The binder covers a mixed surface on a DUF1840 domain-containing protein from Pseudomonadota: strands bearing hydrophobic side chains, a neighbouring helix that presents an arginine and a tyrosine, and a glutamate-rich loop.

Target sequence: MLITFKSHAAQDLIMMRDLAVTLMGIIGKHLGERGVITVEELPRAIQKLEAAVSDAKRTHPAEAAVDGKHDEEEEEPLHLGQRAYPFLDMLRASQREGVDVLWGV

Starting minibinder, 75 residues: SVDAQLAGLAAALNQLVAVFFAGDGSKHSSRLKRKTEIAIDYYNYIMKAGIRSEKKIRRNYRLIKRLIKAIKAAN

In silico complex, binder last:
Amino acid sequence: MLITFKSHAAQDLIMMRDLAVTLMGIIGKHLGERGVITVEELPRAIQKLEAAVSDAKRTHPAEAAVDGKHDEEEEEPLHLGQRAYPFLDMLRASQREGVDVLWGV
Amino acid sequence: SVDAQLAGLAAALNQLVAVFFAGDGSKHSSRLKRKTEIAIDYYNYIMKAGIRSEKKIRRNYRLIKRLIKAIKAAN
């Protein structure tokens, strides 16, 4: 449903479970009902997430060609880099402050 | 002002989350769930990337307000 990620270094981050599963899968962790990304895990998690965002840019290089074709009643979905950015920002802030990231609490 | 608009947007998202949890979320249509996901994704990006475009903020706000009404009607 909705997942709330918490860190003492950042504001709470709320997202749909499907996105949370995707991002946690990228960093190699099972989402589960509750859990933690420890300070020790943060550098590797950040590296994996950055790599996945970089790879996604290579597989979707030409997004500029069809501007103005979008349905005026619907928002264009964000691409992975934009969807991941708030989570990546939380992980980076948590790494800088030396604190864990938690969910399900 | 942009700051006032951002504060209003944050309050609207909090209300959206509250109404979404107040009901049985499994009952919501796939379309309603998808639109809610899009609204949350844009909200998070606006706030974390520091977007200060009044047009983008108002667009996300209007979507959130429409979703709140639709979810309340489904609850």

Binder helix 1 rests against the strands, helix 2 runs across the whole site, and helix 3 meets the acidic loop. All structures and binding effects described here come from calculation rather than experiment. Each mutant is built on the running best, initially the starting design, and compared with it. Replacements are always in the binder, and target residues are labelled as such.

The mutant p.Val17Ile + p.Arg66Ile leaves predicted binding essentially unchanged and is not retained. In helix 1, Ile17 keeps the valine's contact with target Leu2 and also reaches target Ile14. In helix 3, Arg66 only grazes target Glu73, so little is apparently lost with it.

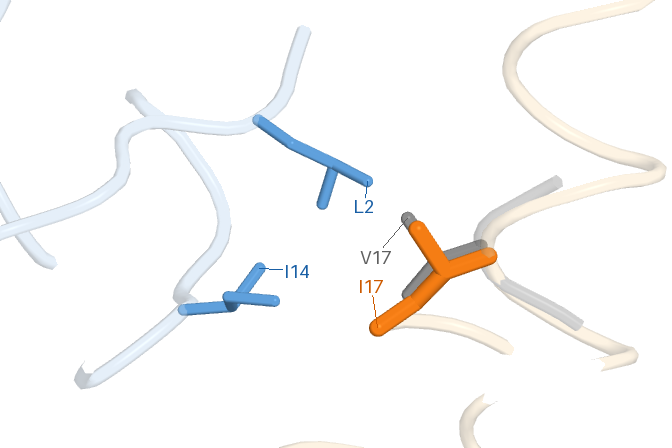
The replacement p.Val17Ile beside target Leu2 and Ile14, with the old side chain gray, the new one orange and target residues blue. These views use one predicted model apiece and draw its polar contacts as dashes; the discussion ignores those that don't recur across predictions.

With p.Glu37Leu + p.Asp41Asn, predicted binding is far weaker. Both original helix 2 carboxylates form salt bridges with target Arg83, and both replacements are neutral. The mutant cannot be placed reliably on the target, so lost charge pairing is only an inferred cause.

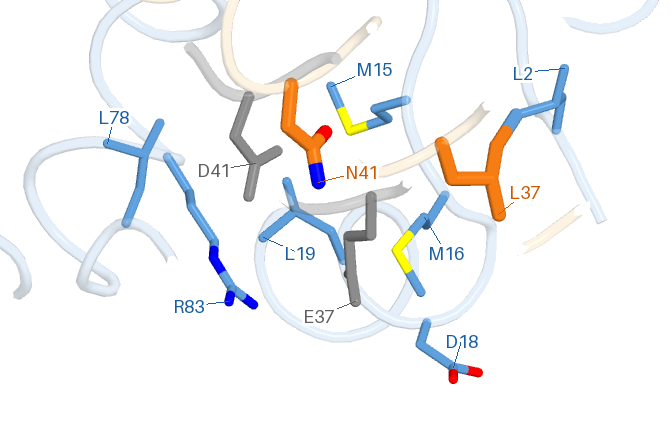
The replacements p.Glu37Leu + p.Asp41Asn near target Met16, Leu78 and Arg83.

The calculation disfavors p.Arg34Tyr + p.Ile38Glu. Neither residue at position 34 of helix 2 holds a steady contact. Ile38 lies against target Glu75, whereas Glu38 disengages, plausibly because the acidic loop repels it.

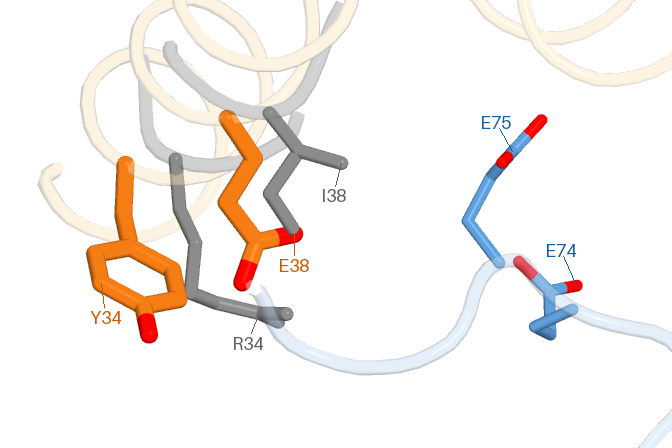
The replacements p.Arg34Tyr + p.Ile38Glu with target Glu74 and Glu75.

The pair p.Arg31Lys + p.Glu37Tyr is predicted to weaken binding greatly. Beforehand, Arg31 of helix 2 pairs with target Glu74, and Glu37 with target Arg83; afterwards, no dependable arrangement emerges. Lysine preserves its position's charge and tyrosine does not, making position 37 the likelier cause.

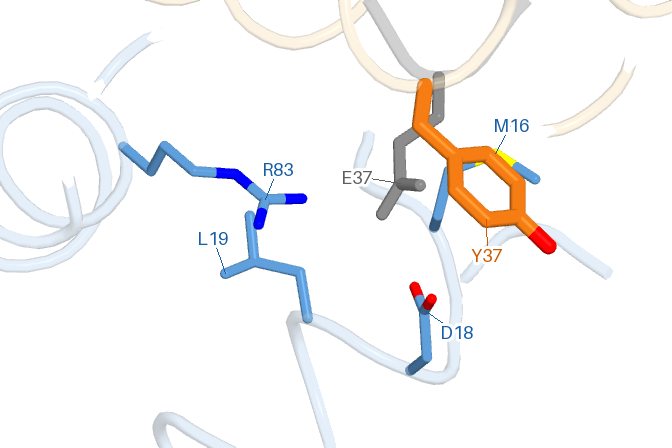
The replacement p.Glu37Tyr near target Met16 and Arg83.

For p.Glu37Tyr + p.Ala49Glu, predicted binding is sharply reduced. The same carboxylate is removed, and a charge is introduced where Ala49 of helix 2 sits against target Tyr85. The modelled complex is too uncertain to reveal new contacts.

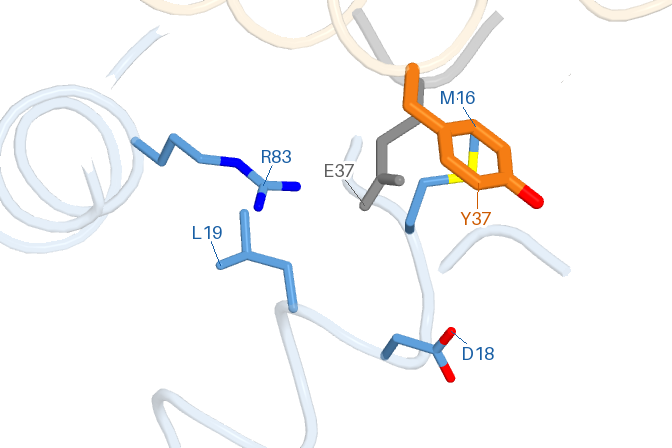
The replacement p.Glu37Tyr with target Met16, Asp18, Leu19 and Arg83.

With p.Tyr42His + p.Leu63Ser, the modelled interface improves greatly, and this mutant becomes the running best. In helix 2, His42 preserves the tyrosine's packing against target Glu75 and Leu78 and its hydrogen bond to the backbone of target Glu76. In helix 3, Ser63 offers target Glu75 a hydrogen bond that leucine cannot. Binder Asn60 now bonds to that glutamate too, and binder Arg59 to the backbone of target Glu72 and Glu74. The smaller, polar pair may let the loop settle against helix 3, although neither replacement is tested alone.

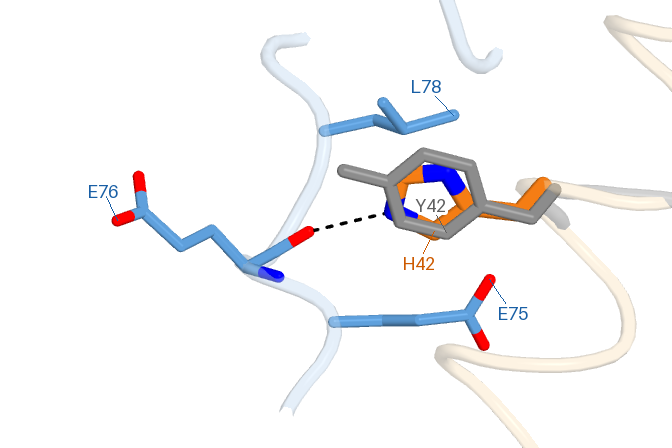
The replacement p.Tyr42His beside target Glu75, Glu76 and Leu78.

The mutant p.Glu37Trp + p.Arg59Lys is strongly disfavored by the calculation. Trp37 lies against target Met16 and Arg83 but forms no salt bridge, while Lys59 retains the arginine's hydrogen bonds to the loop backbone. This suggests that bulk cannot substitute for charge at position 37.

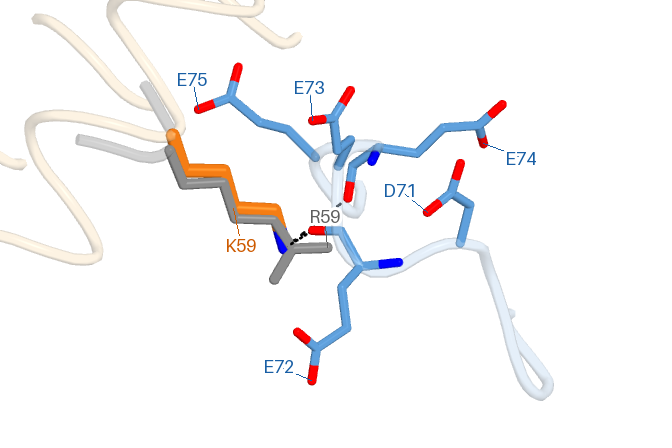
The replacement p.Arg59Lys along the target loop from Asp71 to Glu75.

Under p.Ala39Val + p.Tyr45Pro, the modelled interface deteriorates severely. Position 39 only brushes target Glu75 either way. Pro45 exchanges the tyrosine's contacts with target Gln82 and Tyr85 for target Pro86, and binder Lys48 and Ala49 also leave target Tyr85. Proline, lacking a backbone hydrogen-bond donor, may additionally distort helix 2.

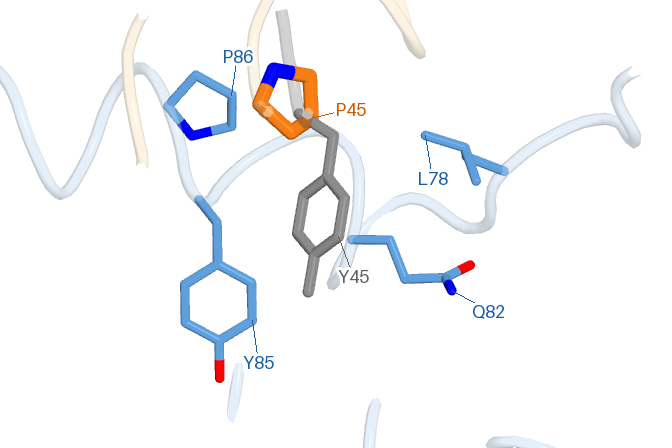
The replacement p.Tyr45Pro near target Gln82, Tyr85 and Pro86.

Predicted binding is much weaker for p.Asp41Ser + p.Ser63Leu. Ser41 scarcely reaches target Arg83, giving up the aspartate's salt bridge, and Leu63 touches target Glu75 without the serine's hydrogen bond. Either loss could contribute.

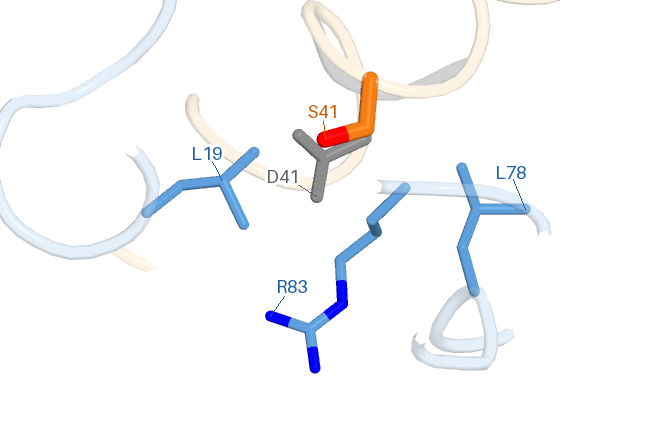
The replacement p.Asp41Ser with target Leu19, Leu78 and Arg83.

The combination p.His42Asn + p.Tyr45Ser reduces predicted binding. Asn42 reproduces the histidine's loop contacts, but the short Ser45 no longer packs against target Gln82 and Tyr85. The missing ring at position 45 is the more probable explanation.

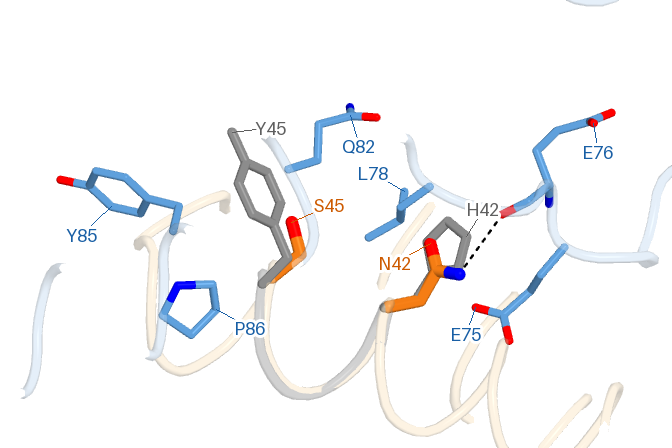
The replacements p.His42Asn + p.Tyr45Ser near target Glu75, Glu76, Gln82 and Tyr85.

The calculation heavily disfavors p.Glu37Phe + p.Ala49Leu. Phenylalanine removes a charged partner of target Arg83, and leucine adds bulk where alanine meets target Tyr85. No trustworthy binding geometry results, so the effects cannot be separated.

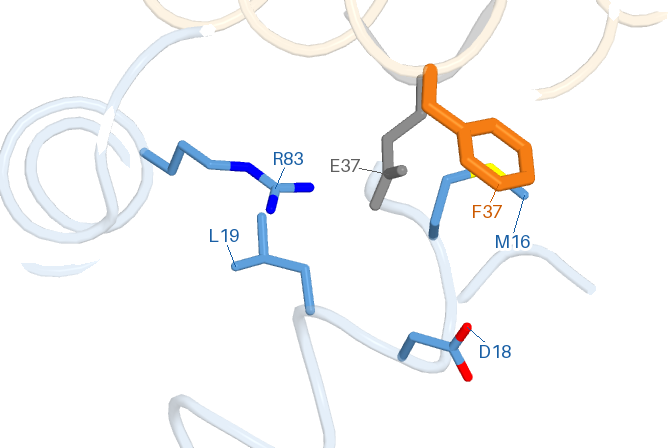
The replacement p.Glu37Phe near target Met16 and Arg83.

With p.Tyr45His + p.Ser63His, predicted binding is greatly reduced. His45 merely skims the patch that tyrosine fills, and binder Lys48 and Ala49 lose target Tyr85. His63 contacts target Glu73 through Glu75 and bonds to their backbone, but binder Arg59 loses its bond to target Glu72. Broader loop contact at position 63 is evidently not sufficient.

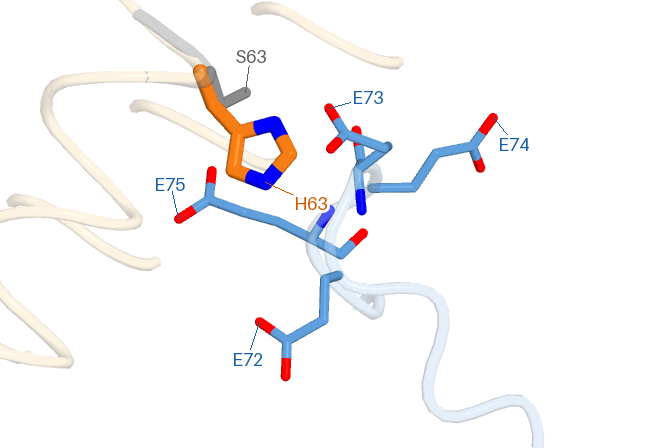
The replacement p.Ser63His along the target loop from Glu72 to Glu75.

The mutant p.Asp41Glu + p.Asn44Leu is predicted to weaken binding. Glu41 keeps the salt bridge to target Arg83 and adds contact with target Leu19. A turn further along helix 2, Leu44 packs against target Leu13 and Ile14 but loses target Pro86 and the asparagine's hydrogen bond to the backbone of target Ile14. That strand may need a polar partner.

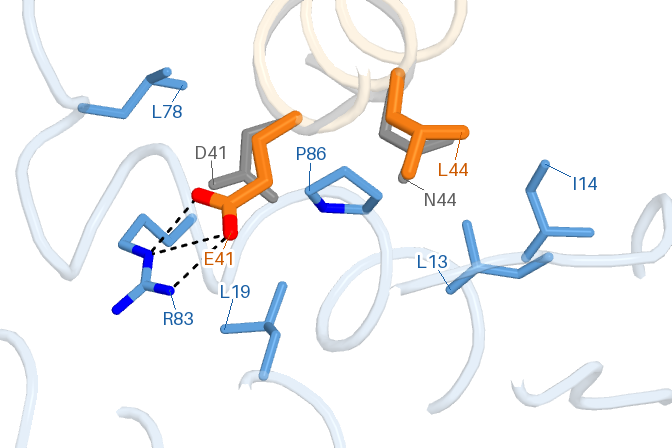
The replacements p.Asp41Glu + p.Asn44Leu with target Leu13, Ile14, Leu19 and Arg83.

The modelled interface deteriorates with p.Ala39Arg + p.Arg59Lys. Unlike alanine, Arg39 bonds to the backbone of target Glu74. However, Lys59 now lacks the arginine's backbone bonds, and binder Asn60 loses its bond to target Glu75. Because Lys59 keeps those backbone bonds in an earlier mutant, the long Arg39 may be displacing the loop.

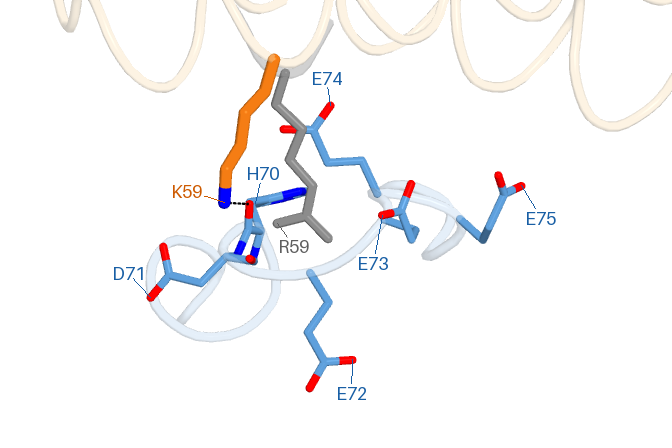
The replacement p.Arg59Lys beside target residues His70 to Glu75.

The pair p.Ile40Leu + p.Lys48Ala is favored by the calculation and becomes the running best. In helix 2, Leu40 rests against target Ile14 and Met15, which isoleucine only grazes. Ala48 keeps the lysine's contacts with target Tyr85 and Pro86 and adds target Asp89. A closer fit at either position may outweigh the lost salt bridge between binder Arg66 and target Glu73.

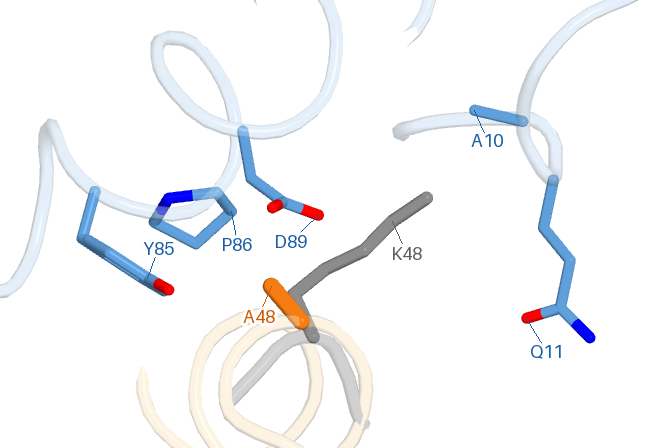
The replacement p.Lys48Ala near target Tyr85, Pro86 and Asp89.

For p.Leu40Val + p.Tyr45Leu, predicted binding is weaker. The shorter Val40 hardly reaches target Ile14 and Met15. Leu45 retains target Tyr85 and gains target Leu78 but loses target Gln82. Both are hydrophobic, so reach and shape probably matter as well.

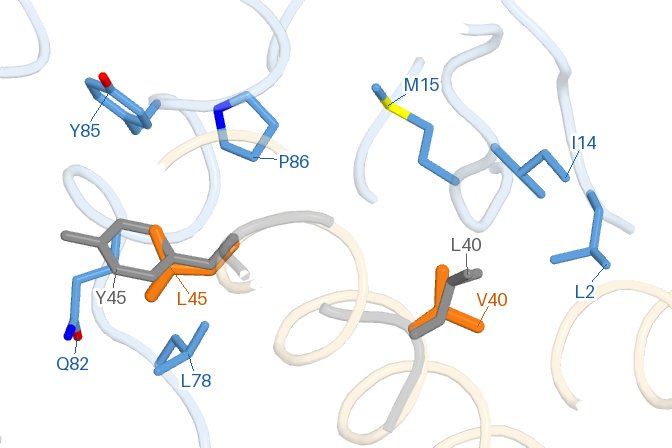
The replacements p.Leu40Val + p.Tyr45Leu with target Ile14, Met15, Gln82 and Tyr85.

Predicted binding is improved by p.Leu13Tyr + p.Phe20Leu, which is carried forward as the running best. In helix 1, Tyr13 lightly touches target Ile14, whereas leucine has no steady partner. Position 20 shifts from target Met16 to target Leu2, which binder Val17 releases. These modest changes do not clearly explain the gain.

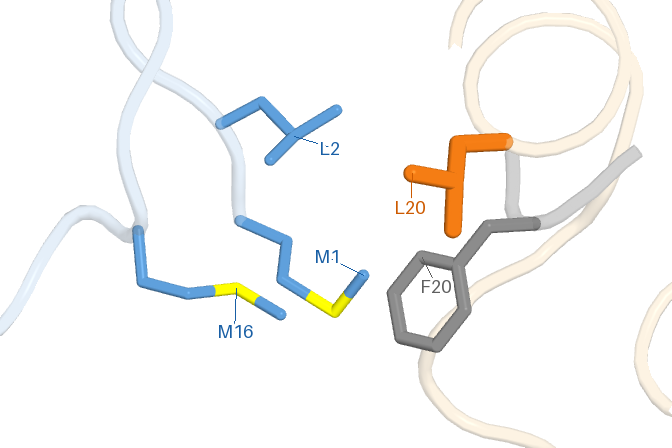
The replacement p.Phe20Leu beside target Met1, Leu2 and Met16.

With p.Ile38Asn + p.Ser63Thr, predicted binding is about the same, and the running best stands. Asn38 trades packing against target Glu75 and Pro77 for a hydrogen bond to the backbone of target Glu75. Thr63 still touches that glutamate but lacks the serine's hydrogen bond. The effects may be small or may cancel.

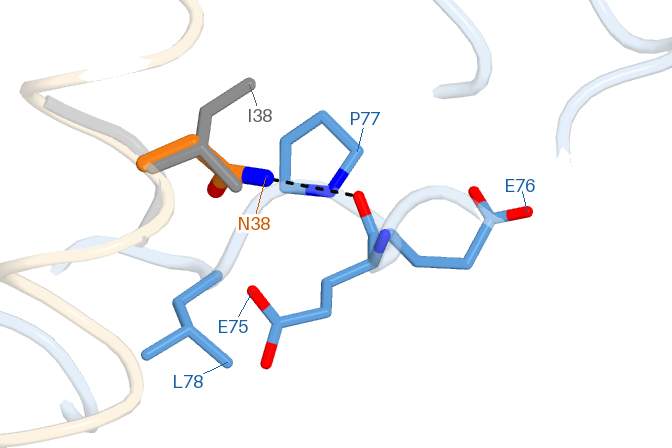
The replacement p.Ile38Asn along target residues Glu75 to Leu78.

The best design overall carries p.Leu13Tyr + p.Phe20Leu + p.Ile40Leu + p.Tyr42His + p.Lys48Ala + p.Leu63Ser. Its interface is modelled with confidence, and its predicted binding is far stronger than that of the start.

Final sequence: SVDAQLAGLAAAYNQLVAVLFAGDGSKHSSRLKRKTEIALDHYNYIMAAGIRSEKKIRRNYRSIKRLIKAIKAAN

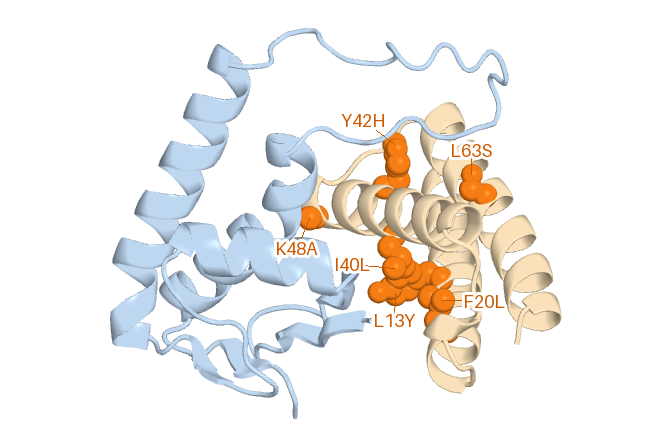
The whole final complex, with the target pale blue, the binder pale orange and side chains that differ from the start as orange spheres.

The predictions favor a binder anchored by helix 2, though paired replacements make each positional preference an inference. Its Glu37 and Asp41 supply carboxylates to target Arg83, Asn44 offers an amide to the backbone of target Ile14, and Tyr45 lays a large ring against target Leu78, Gln82 and Tyr85. Around this core, the favored design has small alanines at positions 48 and 49 beside target Tyr85, and hydrophobic side chains at 17, 20, 21 and 40 toward the strands. The acidic loop is best served by hydrogen-bonding groups: His42, Arg59, Asn60 and a small hydroxyl side chain at 63. The calculations argue against hydrophobic or aromatic residues at 37, loss of the charge at 41, an acid at 38, a long side chain at 39, leucine at 44, and smaller residues or proline at 45.